# Tuning an antibody against a head decoration protein

Target, the head decoration protein from Xanthomonadaceae: MKSTPITATAFKTGNSPFLRGGSATFSNLSASAATLQGSDTEAGTYTTLATLPATSQTEVQNLPQWIKLSAAGTVYALAG

Starting antibody Fv: VH: EVKLLESGPGLVAPSESLSITCTISGFSLTRYMVSWIRQPPGKGLEWLGVITRDGDTYFNSLFKSRLSITRDNSKSQVFLEMDSLQTDDTAMYYCAKGRTSVPMDYWGQGTSVTVSS VL: EIVMTQSPKFMSTSIGDRVNITCKATQNIEYQVTWYQQKPGQSPQALIFLTLLHATGVPARFTGSGSGTDFTLTINNVKSEDLADYFCLQEYDDVDTFGSGTKLEIK

Predicted structure:
């Protein structure tokens, strides 16, 4: 899957050949903004990487090893 | 300015191999994947395969046994090779690049390949 | 393999009309559909990706909808420059699959 669904469940960026380059574009299909969060460890403290405006695309660089949404949403990540 | 240009042999005899070069400019192969698509005359689009920014390849299962995609990042070139051509392989062949958020948003003009006995 | 069944195969319409083109997938592919336009003598161009997002420069009269297995491209207020072939593409798995295409003619 070239576009990777991003959910409120933590996802390891190194597990996707399309994300492991450290940057991606996040497409938020929802009419509500979403918050992308990240951490260097799965169980660590997640901090905000970006706010993803409604019905938008946002490029985020320097992705940490673990990413998730702060709440359930409809977001896809694509790198390259 | 993003550009892709396909260059191929034009005419190929049946059972021979096809080699097409996609020469790119305005982007890096280390950041963006390049896909190959073909279109037989008067017919629809057929996706052939892709080379990712990491150099991994994925192929349409119908063509997988006959296809190879490689690249030379220093020359900004991607190569499509297809073996054992038959007349139904006659088509326009395209290479395409995604924008940061849109897969296959920039296409080359295509190169026509005719397989004729 | 995921098959995309596209309909109609041919459509003739008038300027100002509303046109719907559909694609049905053989399995749930979430939102991972891109719509392409190919004008005569030209390479294809992306219109809509992830079912509903506009590619750069695409007029608002083009809209996309659906999810799961059923997807629709809608062209509102058809213009003469909309004469083209239209294709859906699934990008759910590592292998992409085009629908068979719709030829749109303008009366």

The site spans the target's N-terminus (M1 to S3), a loop from P17 to G22, and a strand surface including S27, Q57, Y76 and L78, bordered by L29 and the C-terminal G80.

Numbering is sequential along each chain. Binder residues are marked heavy-chain or light-chain; unmarked residues are the target's. Each step mutates the template, the best design so far. All structures and outcomes here are predicted, not measured.

## Step 1

Heavy-chain P103 grazes L78, and light-chain F49 rests against Q57. Do heavy-chain P103R and light-chain F49R weaken or strengthen the association?

Result: They are predicted to weaken it. The heavy-chain arginine hydrogen-bonds to Q57's backbone, but the other finds no steady partner. Lost contacts with F18 and R20 may outweigh the new bond.

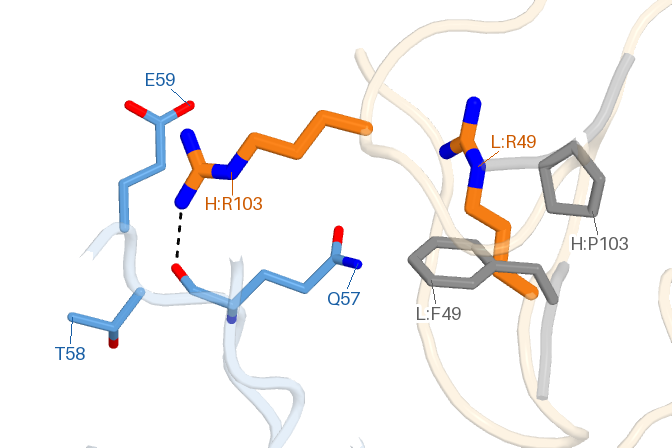
Heavy-chain P103R and light-chain F49R near Q57 and E59, with old side chains gray, new ones orange and target residues blue. These views use one predicted model apiece and draw its polar contacts as dashes; the text goes by what most predictions agree on, which may be fewer bonds.

## Step 2

Heavy-chain M33 contacts K2, F18 and G80; heavy-chain Y58 brushes P17 and F18; light-chain Y31 covers L29, T74 and Y76. With heavy-chain M33L and Y58F and light-chain Y31E, would binding get stronger?

Result: No, it is expected to weaken. Both new heavy-chain residues contact M1, while the glutamate touches L29 and hydrogen-bonds to Y76. Losing aromatic cover and the salt bridges to R20 may be responsible.

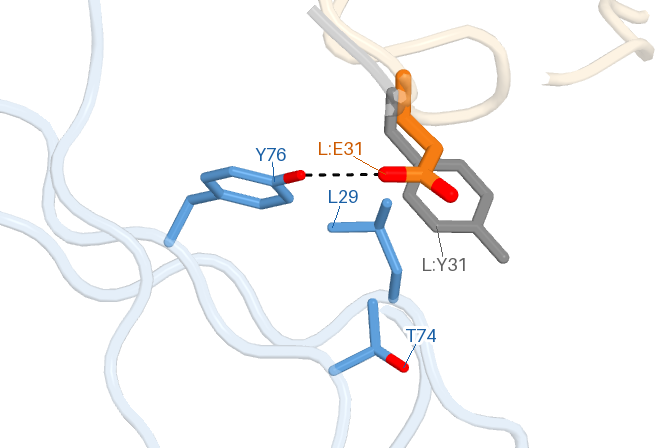
Light-chain Y31E beside L29, T74 and Y76.

## Step 3

Heavy-chain R53 lies against A79, light-chain F49 meets Q57, and light-chain L52 grazes L29. Do heavy-chain R53D and light-chain F49Y and L52Y affect binding?

Result: They seem to: predicted binding weakens greatly. The complex cannot be modelled reliably, so contacts offer no explanation.

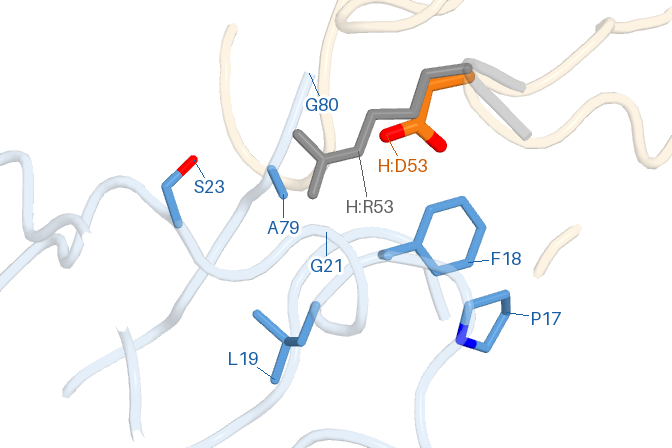
Heavy-chain R53D, overlaid on the template's pose, near L19, G21 and A79.

## Step 4

Heavy-chain D56 forms a salt bridge with R20, heavy-chain T100 skims T25 and L78, and light-chain F49 contacts Q57. Could heavy-chain D56N and T100Y with light-chain F49I tighten the hold?

Result: No, the modelled hold is looser. Neutral asparagine gives up the salt bridge, and the tyrosine and isoleucine only brush S3 and Q57, respectively, probably too little to compensate.

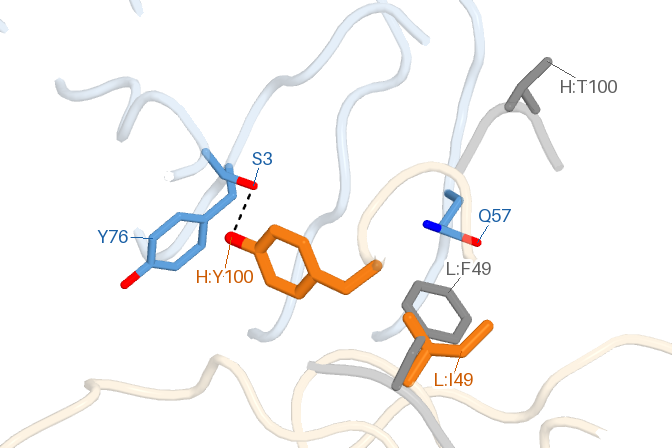
Heavy-chain T100Y and light-chain F49I near S3, Q57 and Y76.

## Step 5

Heavy-chain M33 contacts K2, F18 and G80, while heavy-chain T100 skims T25 and L78. Do heavy-chain M33L and T100G enhance binding?

Result: Yes, they enhance predicted binding, and this variant becomes the template. Leucine nestles against hydrophobic M1 and F18, and heavy-chain R53 gains a hydrogen bond to L19's backbone. Glycine makes little contact but may let its loop settle. Neither mutation is tested alone.

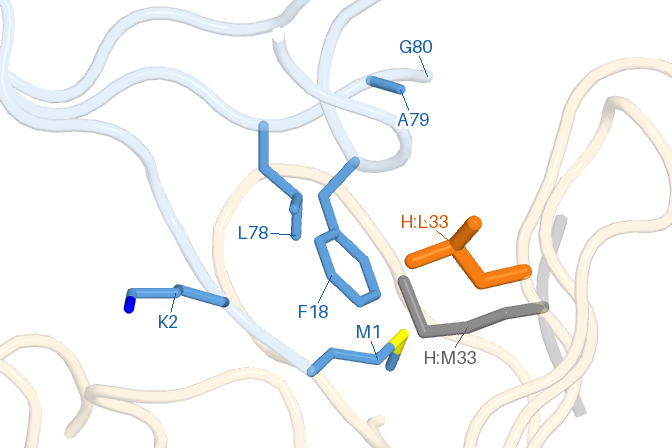
Heavy-chain M33L among M1, K2, F18 and G80.

## Step 6

Heavy-chain S35 grazes M1, and light-chain L52 and L53 lean on L29. Do heavy-chain S35G and light-chain L52M and L53F weaken or strengthen the association?

Result: They weaken the computed association. Methionine keeps L29, and phenylalanine adds S27 and T55 through Q57. However, the binder shifts and loses heavy-chain contacts with E59, G80 and P17, which likely cancels the local gain.

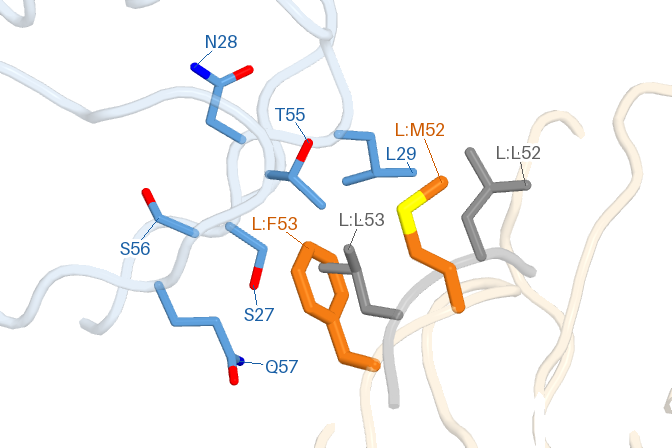
Light-chain L53F and L52M near S27, L29 and Q57.

## Step 7

Light-chain L52 and L53 contact L29, and light-chain E91 skims M1 through S3. With light-chain L52Q, L53S and E91T, would binding get stronger?

Result: No, it is predicted to weaken sharply. Glutamine and serine scarcely reach L29, and threonine only brushes K2 and S3. Polar side chains probably make poor partners for hydrophobic L29.

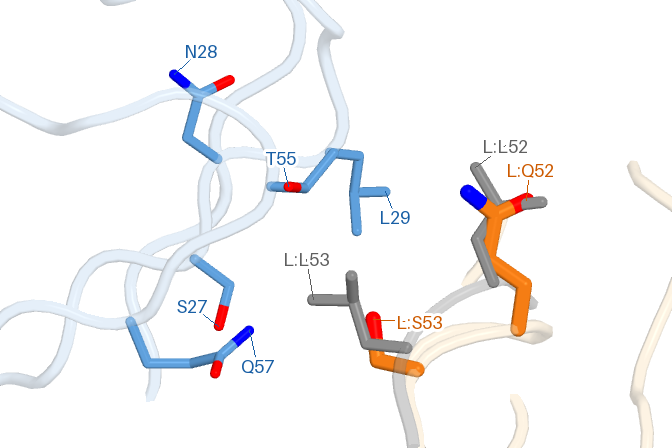
Light-chain L53S and L52Q near L29 and Q57.

## Step 8

Light-chain F49 rests on Q57, and light-chain E91 lightly touches the target's N-terminus. Do light-chain F49R and E91W affect binding?

Result: Apparently so: computed binding is far weaker. No dependable pose emerges, so crowding by the bulky tryptophan is only a guess.

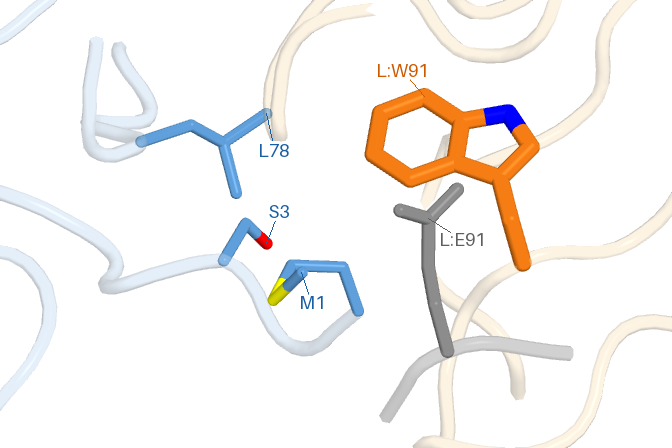
Light-chain E91W with M1, S3 and L78.

## Step 9

Light-chain D93 grazes M1 and K2, while light-chain D96 sits against M1 and hydrogen-bonds to its backbone. Could light-chain D93Q and D96V tighten the hold?

Result: No, the predicted hold is much looser. Glutamine stays peripheral, and valine touches M1 without the hydrogen bond. Removing both acids probably suits the positively charged N-terminus poorly.

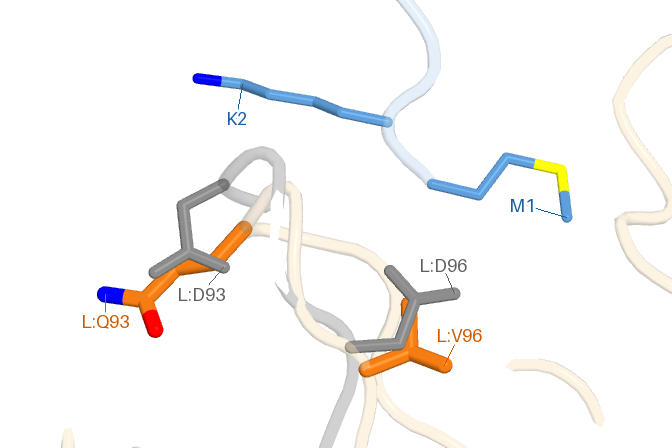
Light-chain D96V and D93Q beside M1 and K2.

## Step 10

Light-chain L50 contacts L29 and Y76, light-chain D93 grazes M1 and K2, and light-chain D94 meets F18. Do light-chain L50E, D93F and D94M enhance binding?

Result: No, they greatly reduce modelled binding. Glutamate hydrogen-bonds to S27 but leaves Y76, while methionine contacts K2 and phenylalanine only skims it. Charge beside L29 and fewer acids near K2 may both hurt.

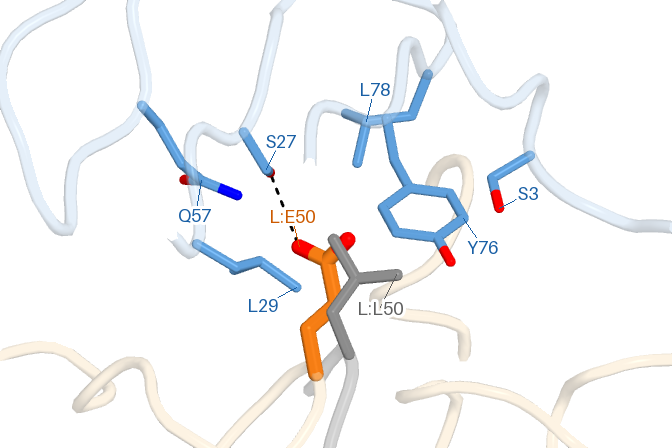
Light-chain L50E near S27, L29 and Y76.

## Step 11

Heavy-chain R31 pairs with E59, heavy-chain R53 hydrogen-bonds to the backbone of L19, R20 and S23, and light-chain F49 meets Q57. Do heavy-chain R31K and R53G with light-chain F49W weaken or strengthen the association?

Result: They are predicted to weaken it greatly. Tryptophan adds L78, but lysine loses E59, glycine makes no lasting contact, and the binder shifts. The backbone bonds plausibly served as an anchor.

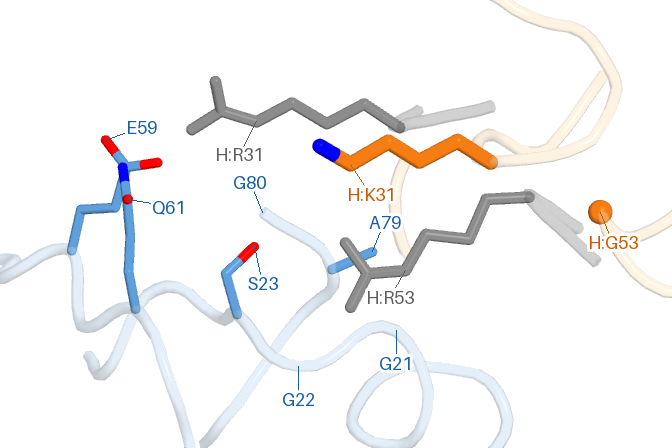
Heavy-chain R53G and R31K near S23, E59 and A79.

## Step 12

Heavy-chain D54 pairs with R20; heavy-chain G100 skims T25, Q57 and L78; light-chain L53 contacts L29. With heavy-chain D54L and G100V and light-chain L53R, would binding get stronger?

Result: No, it is expected to be far weaker. Arginine adds hydrogen bonds to S27, T55 and S56, but leucine meets R20 without a salt bridge. Heavy-chain S101 loses its bonds to S27 and Q57, perhaps because valine distorts that loop.

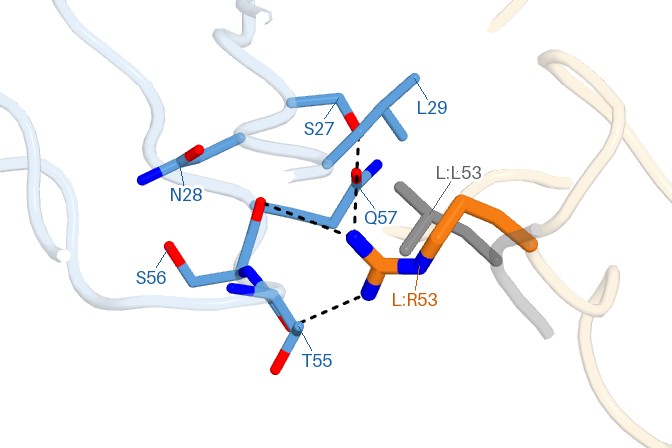
Light-chain L53R near S27, L29, T55 and S56.

## Step 13

Light-chain Y31 covers L29, T74 and Y76, while light-chain F49 and L52 meet Q57 and L29, respectively. Do light-chain Y31D, F49Y and L52F affect binding?

Result: They seem to: predicted binding falls steeply. Aspartate cannot supply a ring's broad surface, but without a trustworthy pose the cause remains uncertain.

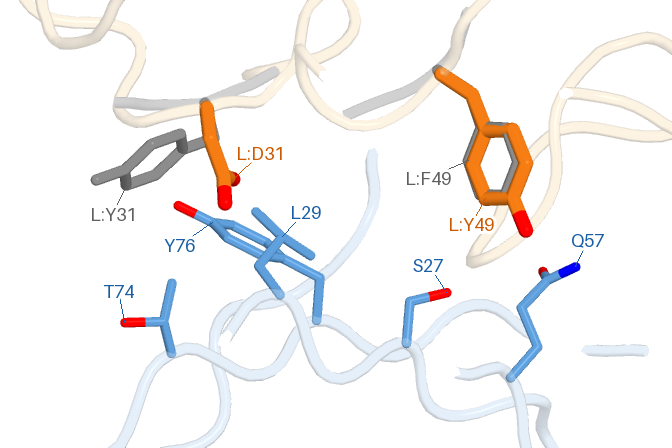
Light-chain Y31D and F49Y, overlaid on the template's pose, near L29, Q57 and Y76.

## Step 14

Heavy-chain G100 skims T25, Q57 and L78; light-chain Y31 covers L29, T74 and Y76; light-chain F49 meets Q57. Could heavy-chain G100T with light-chain Y31F and F49Y tighten the hold?

Result: No, the computed hold is much looser. Both rings keep their partners, and tyrosine adds a hydrogen bond to Q57. Yet heavy-chain S101 again loses its bonds, suggesting that its loop works better with glycine.

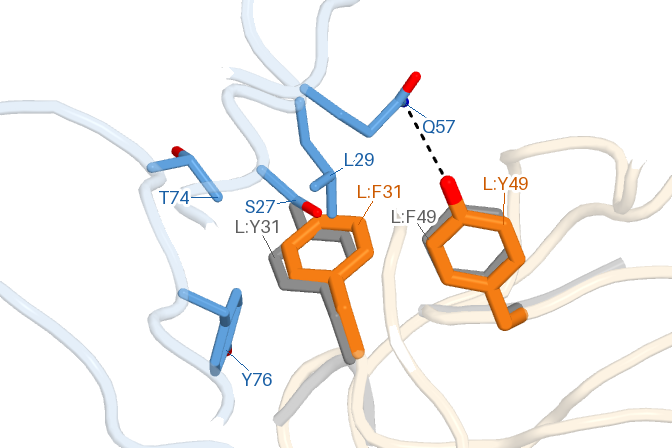
Light-chain Y31F and F49Y near L29, Q57 and Y76.

## Step 15

Light-chain L50 spans L29 and Y76, and light-chain D93 grazes M1 and K2. Do light-chain L50V and D93W enhance binding?

Result: No, they sharply reduce predicted binding. The shorter valine keeps L29 but misses Y76, and tryptophan removes an acid near K2 while making little contact. Either change could be responsible.

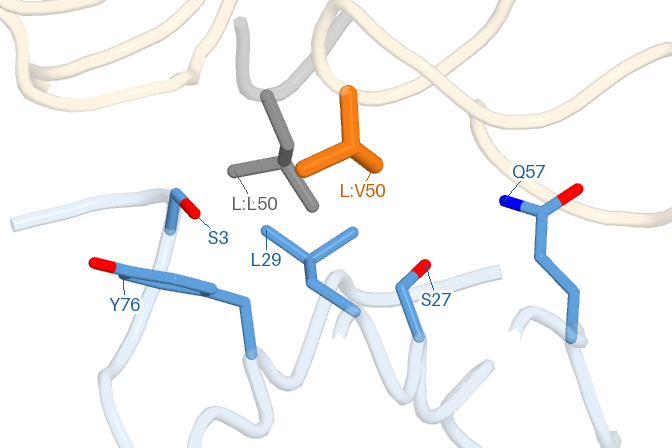
Light-chain L50V near L29 and Y76.

## Step 16

Heavy-chain S35 and P103 brush M1, while heavy-chain R53 grips the backbone of L19, R20 and S23. Do heavy-chain S35D, R53E and P103N weaken or strengthen the association?

Result: They greatly weaken the modelled association. The binder shifts, leaving asparagine against K2, aspartate grazing it and glutamate grazing P17. Glutamate cannot donate arginine's hydrogen bonds, a likely contributor.

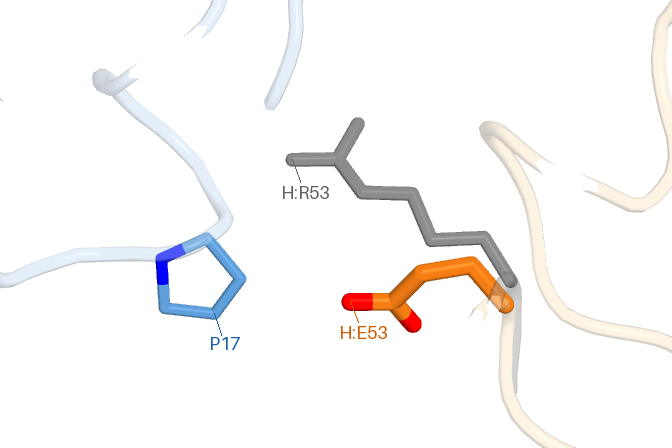
Heavy-chain R53E near P17.

## Step 17

Heavy-chain R31 pairs with E59, heavy-chain Y58 rests on P17 and F18, and heavy-chain S101 hydrogen-bonds to S27 and Q57. With heavy-chain R31K, Y58F and S101N, would binding get stronger?

Result: Yes, it is predicted to strengthen, and all three mutations join the template. Lysine only brushes G80, and phenylalanine keeps P17 and F18. Asparagine's longer amide bonds to both S3 and S27, a plausible source of the gain, though it is not tested alone.

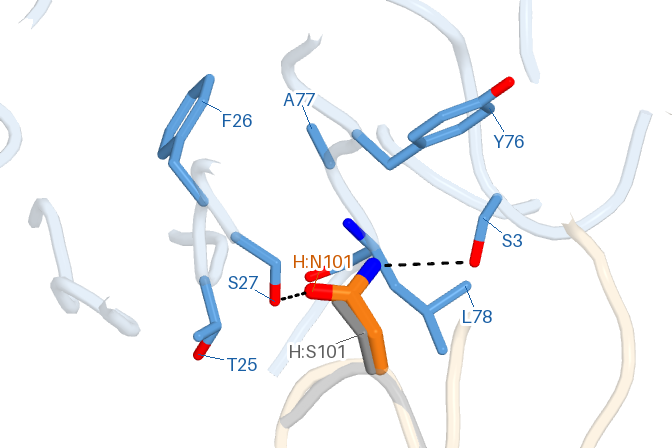
Heavy-chain S101N among S3, S27 and Y76.

## Step 18

Heavy-chain G98 and V102 and light-chain H54 have no lasting contact with the target. Do heavy-chain G98S and V102I with light-chain H54R affect binding?

Result: They seem to: predicted binding improves, and all three are kept. Serine settles against M1, which may help. Isoleucine and arginine find no steady target partner, so any contribution from them is probably indirect.

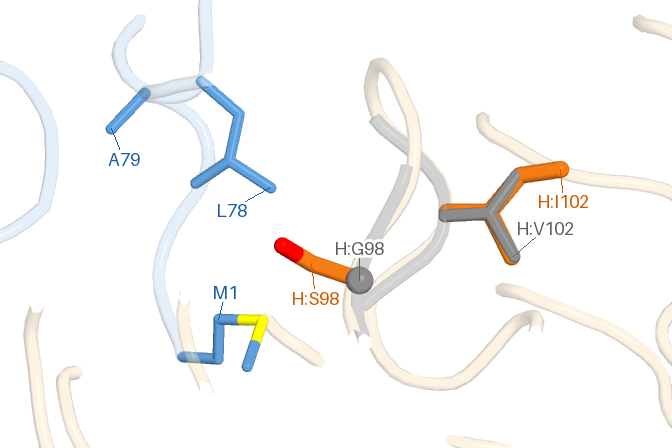
Heavy-chain G98S and V102I with M1, L78 and A79.

## What the predictions favor

The best design carries heavy-chain R31K, M33L, Y58F, G98S, T100G, S101N and V102I, plus light-chain H54R. Its interface is modelled with confidence, and its predicted binding is far better than the starting design's.

Final sequence: VH: EVKLLESGPGLVAPSESLSITCTISGFSLTKYLVSWIRQPPGKGLEWLGVITRDGDTFFNSLFKSRLSITRDNSKSQVFLEMDSLQTDDTAMYYCAKSRGNIPMDYWGQGTSVTVSS VL: EIVMTQSPKFMSTSIGDRVNITCKATQNIEYQVTWYQQKPGQSPQALIFLTLLRATGVPARFTGSGSGTDFTLTINNVKSEDLADYFCLQEYDDVDTFGSGTKLEIK

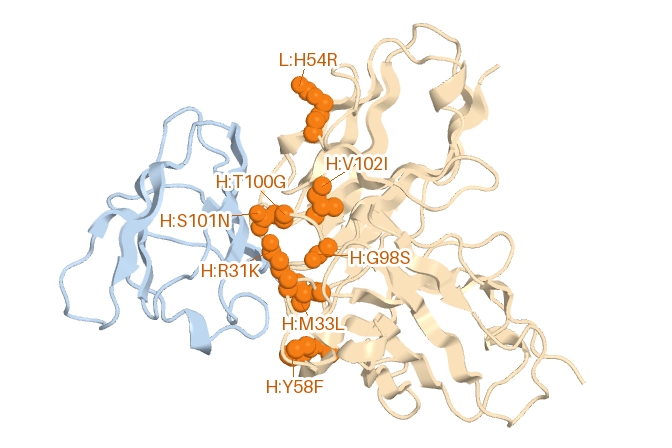
The final complex, with the target pale blue, the binder pale orange and mutated side chains as orange spheres.

At the target's N-terminus, the predictions favor enclosing M1 with heavy-chain L33, S98 and P103, while acidic light-chain D93, D94 and D96 remain nearby. The target's P17 to S23 stretch suits a mix: heavy-chain T52 and aromatic F58 against P17 and F18, heavy-chain R53 donating hydrogen bonds to the backbone, and acidic heavy-chain D54 and D56 pairing with R20.

Over the strands, they favor flexible heavy-chain G100 beside the hydrogen-bonding amide of heavy-chain N101. The L29 and Y76 patch suits aromatic light-chain Y31 and hydrophobic light-chain L50, L52 and L53, with light-chain F49 on Q57.

Because mutations come in groups, individual effects remain inferences. Still, the predictions argue against replacing heavy-chain R53 or light-chain F49, removing acids near R20 or the N-terminus, enlarging heavy-chain G100, or putting polar residues in place of the leucines beside L29. New contacts seldom appear to help when they cost established ones elsewhere.